Side chain by side chain: a minibinder for release factor glutamine methyltransferase

The target is release factor glutamine methyltransferase: MHKSLREMRIEASELAESARSEEIDFLLAERLGLTPSQFQLKQDMELSDAEVKQARKDMKRLAKGDSPQYILGYAWFLGYRLRVAKGVLIPRFETEELVEWALAHLQDGDTVLDLGTGSGNITVALAKEAESKGIKDLHFYASDVKDTPLRISEENFLDYGLDVTTRKANVLLGLGKFDLIISNPPYIKPSEKNVMDKGVLANEPEEALFGGQDGLAFYRKFAEEVRDHLNSGGRFFMEFGFSEEDELKALFAEKLPDFKVEFRRDMAGKPRMLFGEWKK

The starting design is a 90-residue minibinder: SEAEFRAMADRIRDIIRASIERADRAVAAGNDRGAWNDLGRAAKLNIMLAVHLYRERPIDYGFAFTYRNPRGEVLYDYRFEPSQLSQYLN

The site on the target combines acidic residues (E30, E96, E97, E100 and E129) with nonpolar ones (W76, L78, F93 and M267). The binder faces it mainly with two helices. All structures and binding effects here are inferred by computation, and none is measured. Each round tests a variant against the parent, meaning the best design so far.

Round 1 makes the substitution N37L in the binder's second helix, and the predicted interaction with the target suffers badly. N37 rests against the target's W76, whereas the leucine variant cannot be placed with confidence. The two side chains are similar in size, so the polar amide may be what matters. The parent keeps N37.

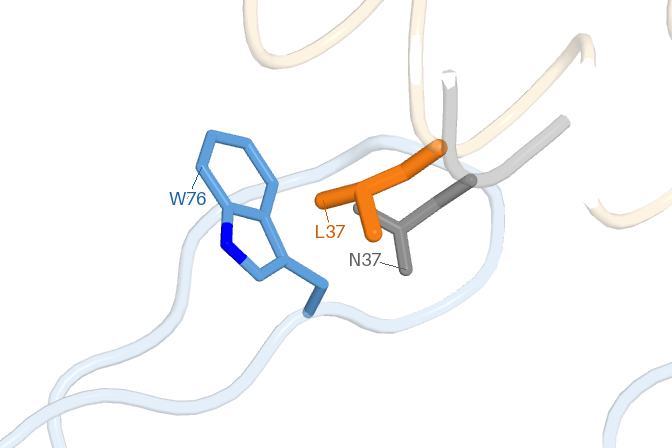
N37L beside the target's W76, with the old side chain in gray, the new one in orange and the target in blue. Only one of the repeated predictions is pictured each time, with dashes for its possible hydrogen bonds; the description keeps to bonds found in a majority of the models.

Round 2 tries R11K in the first helix, and predicted affinity decreases. R11 forms a salt bridge with the target's E97, lies against its R264 despite their like charges, and hydrogen bonds to the backbone of its R265. The variant has no reliable binding position and is dropped. Lysine keeps the charge, which suggests that arginine's broad, branched tip also counts.

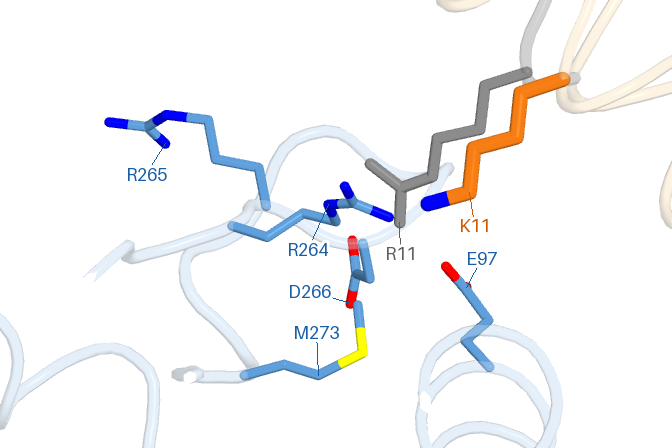
R11K with the target's E97, R264 and R265.

After M48Y in round 3, the predicted affinity is higher. The methionine, in the second helix, only grazes the target's M267 and A268. Tyrosine settles against both and also reaches the target's F93, so fuller coverage of this nonpolar patch may explain the gain. The variant becomes the parent.

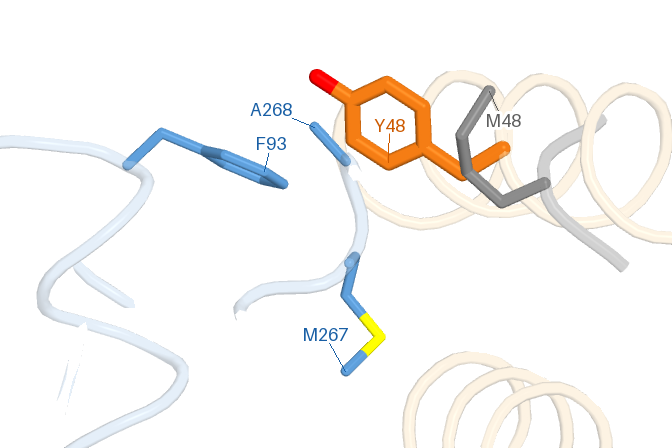
M48Y with the target's F93, M267 and A268.

Round 4 tests Y48F, and there is reason to expect that it makes binding weaker. Only a hydroxyl is removed from the ring that meets the target's F93, M267 and A268, yet the binder's placement becomes uncertain. The contacts do not explain why. Y48 stays.

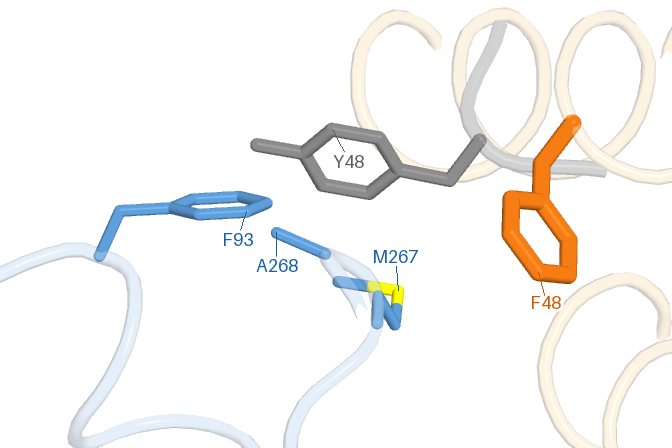
Y48F with the target's F93, M267 and A268.

In round 5, the variant with R11V, W36Y and H52M looks, in the predictions, like a much worse binder than the parent. No dependable complex emerges. In the parent, R11 pairs with the target's E97, W36 leans on the target's T35 and P36, and H52 hydrogen bonds to the target's backbone at M267. Valine cannot form a salt bridge, but any of the three substitutions could contribute, and none is kept.

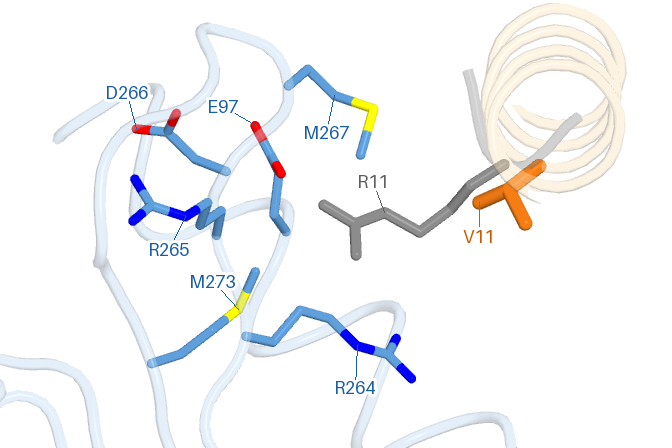
R11V with the target's E97, R264, R265 and M267.

Round 6 introduces K44R in the second helix, and one would expect this variant to bind far more weakly. K44 lies against the target's F93, while arginine leaves the binding mode unresolved. Since the charge is unchanged, the bulkier tip may be a poor fit. K44 remains.

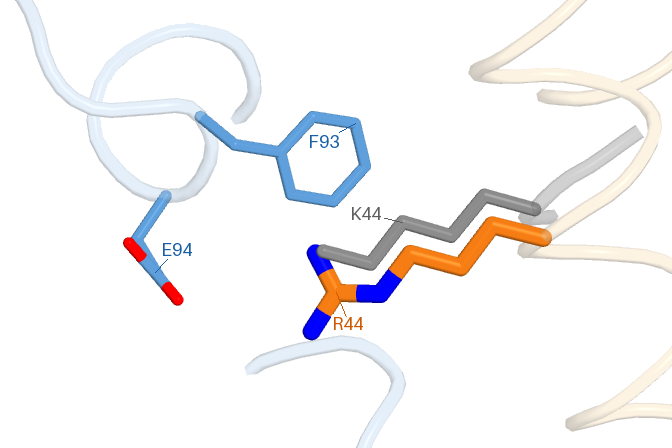
K44R with the target's F93 and E94.

Round 7 makes R22A in the first helix, and the modelled interaction suffers greatly. R22 forms salt bridges with the target's E100 and E129. Alanine has neither the charge nor the reach for these, which may be why the variant finds no convincing position. It is set aside.

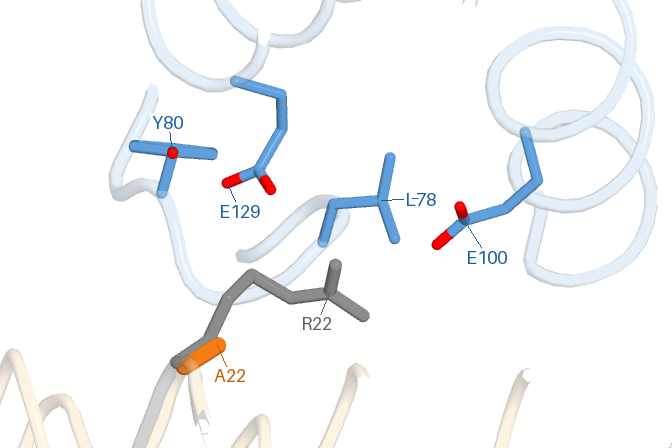
R22A, laid onto the parent's pose, with the target's L78, Y80, E100 and E129.

Following R22V in round 8, predicted affinity decreases sharply. The binder's placement is again uncertain. Valine adds nonpolar bulk over alanine, but apparently this cannot replace a positive charge reaching the target's E100 and E129. The parent keeps R22.

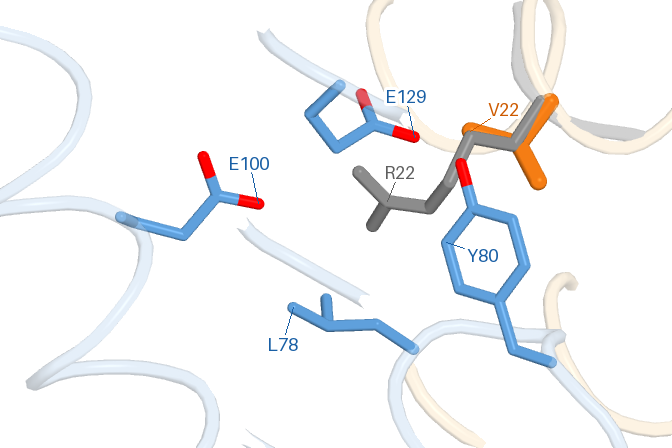
R22V, laid onto the parent's pose, with the target's L78, Y80, E100 and E129.

After I15S in round 9, the computed affinity is much higher. The isoleucine, in the first helix, touches the target's M267. Serine preserves that contact and adds a hydrogen bond to the target's E100. Compared with the parent, the binder's R41 also gains a salt bridge to E100, and its R33 gains contact with the target's G33 and L34. A small hydroxyl-bearing side chain is plausibly a better neighbor for a carboxylate than a branched hydrocarbon is. S15 joins Y48 in the new parent.

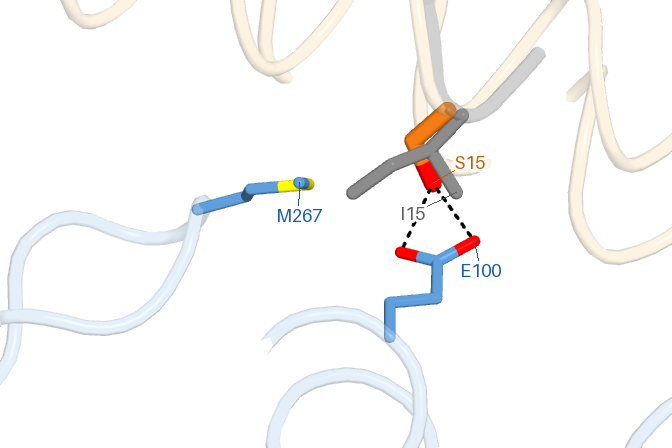
I15S with the target's E100 and M267.

Round 10 applies Y48F to this parent, and there is reason to expect binding that is neither much stronger nor much weaker. Here tyrosine contacts the target's M267 and A268, and phenylalanine meets those plus F93. The contrast with round 4 suggests that a substitution's cost depends on the rest of the interface, which S15 may have made more forgiving. With no clear gain, Y48 stays.

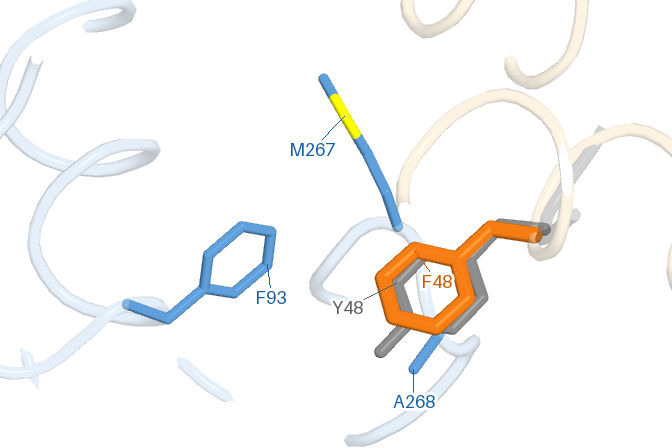
Y48F beside the target's F93, M267 and A268.

In round 11, the R22K variant looks like a worse binder than the parent when modelled. Lysine keeps the salt bridge to the target's E129 and adds a hydrogen bond to the backbone of its L78, but loses the bridge to E100. Among other shifts, the binder's R25 loses its own bridge to E129. Together with alanine and valine, this suggests that charge helps at position 22 and that arginine is best at spanning both glutamates. R22 is retained.

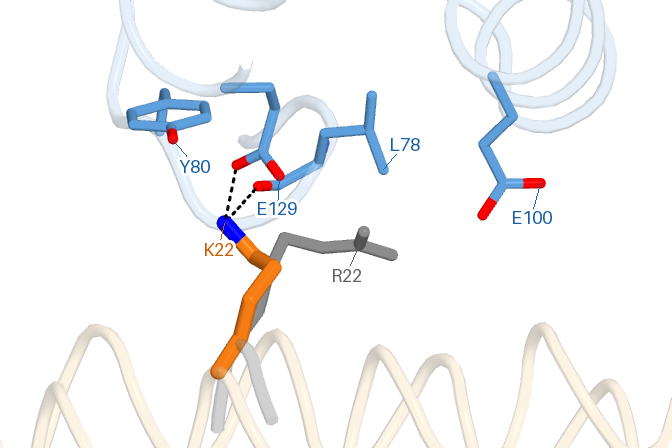
R22K with the target's L78, Y80, E100 and E129.

Round 12 combines R33Q, R41M and K44L in the second helix, and one would expect much weaker binding. At position 33, a salt bridge to the target's E30 becomes a hydrogen bond, and contact with its L34 and T35 disappears. M41 still touches the target's F93 and E96 but lacks arginine's bridges to E96 and E100. L44 meets F93 as lysine does. The binder's R22 also loses its bridge to the target's E129. Lost charge pairing is a likely cause, though no single substitution can be blamed. The parent is unchanged.

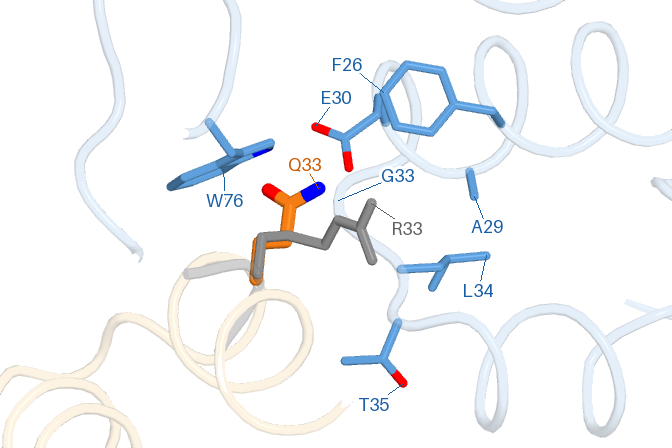
R33Q with the target's E30, G33, L34, T35 and W76.

Round 13 brings W36A, D38L and Y76A, and the predicted interaction benefits. In the second helix, A36 keeps tryptophan's contact with the target's T35 but gives up P36, while L38 nestles against the target's L78 and G79, which aspartate hardly reaches. Position 76, on a binder strand, only brushes the target's S37 before and after. Among other shifts, the binder's L45 and Y48 gain contact with the target's F93. Leucine seems well suited to the nonpolar loop, but its share of the gain is not isolated. All three substitutions carry forward.

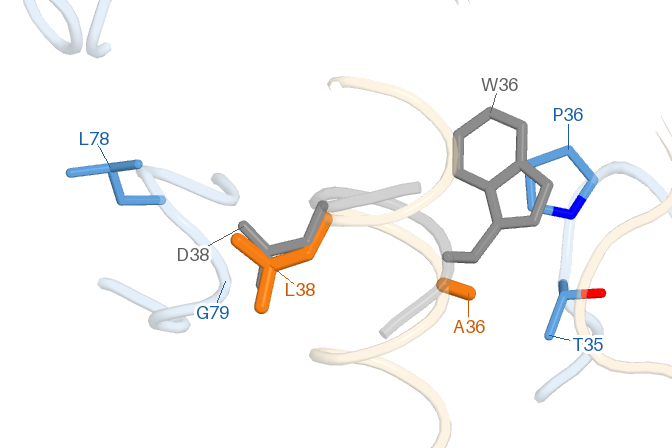
W36A and D38L with the target's T35, P36, L78 and G79.

Following Y48K in round 14, predicted affinity is roughly maintained. Lysine still lies against the target's F93 and M267, though it loses A268, and the binder's L45 parts from M267. Lysine's hydrocarbon stem may stand in for much of the ring. The parent keeps tyrosine.

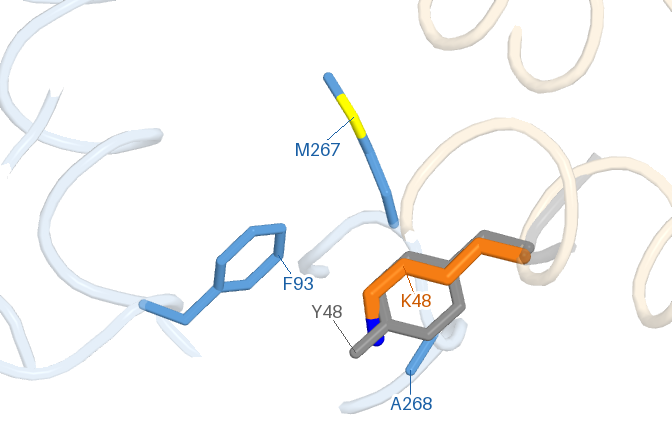
Y48K with the target's F93, M267 and A268.

After R25Y, R33Y and Y48L in round 15, the predicted affinity is lower. Y25 gives up arginine's salt bridge to the target's E129 and makes no lasting contact. Y33 rests on the target's G33, L34 and W76 but lacks the bridge to E30. L48 has the same partners as tyrosine, while the binder's N37, L38 and R41 each lose some packing. The missing salt bridges are a plausible cause, although the three effects cannot be separated. The variant is dropped.

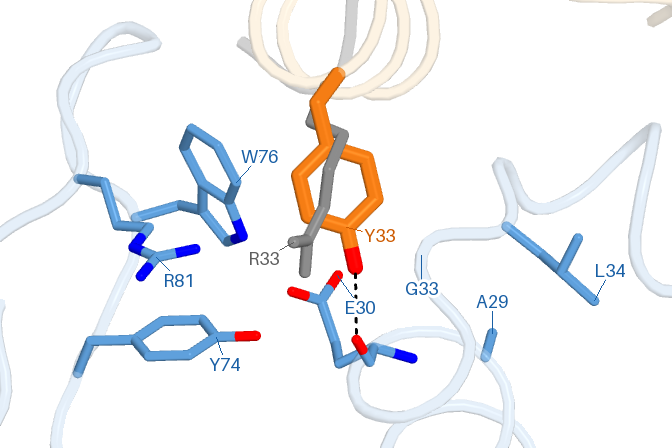
R33Y with the target's E30, G33, L34 and W76.

The best design comes from round 13 and carries I15S, W36A, D38L, M48Y and Y76A. Its interface is modelled with confidence, and it is predicted to bind far better than the starting design.

Its sequence is: SEAEFRAMADRIRDSIRASIERADRAVAAGNDRGAANLLGRAAKLNIYLAVHLYRERPIDYGFAFTYRNPRGEVLADYRFEPSQLSQYLN

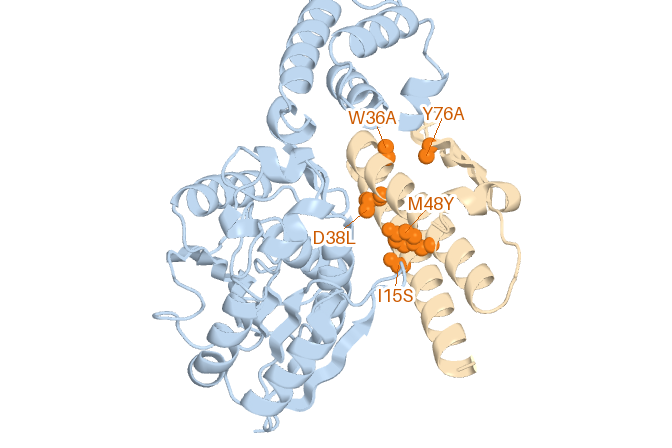
The final complex, with the target in pale blue, the binder in pale orange and side chains that differ from the start as orange spheres.

Against this target, the predictions favor arginines facing the glutamates: the binder's R11 with the target's E97, and R22 with E100 and E129. The binder's R25, R33 and R41 form similar pairs, though they are tested only in combinations. Small polar side chains are favored at binder positions 15 and 37, with serine hydrogen bonding to the target's E100 and asparagine to the backbone of its G79.

The target's nonpolar surface appears to want close packing, with the binder's L38 on the L78 and G79 loop, and its L45 and Y48 on F93 and M267. In designs carrying S15, position 48 also accepts phenylalanine or lysine. Backbone hydrogen bonds from the binder's V74, L75 and D77 to the target's Q38, T35 and S37 round out the interface. The predictions argue against removing the paired positive charges, putting leucine at position 37, or treating lysine and arginine as interchangeable at positions 11, 22 and 44.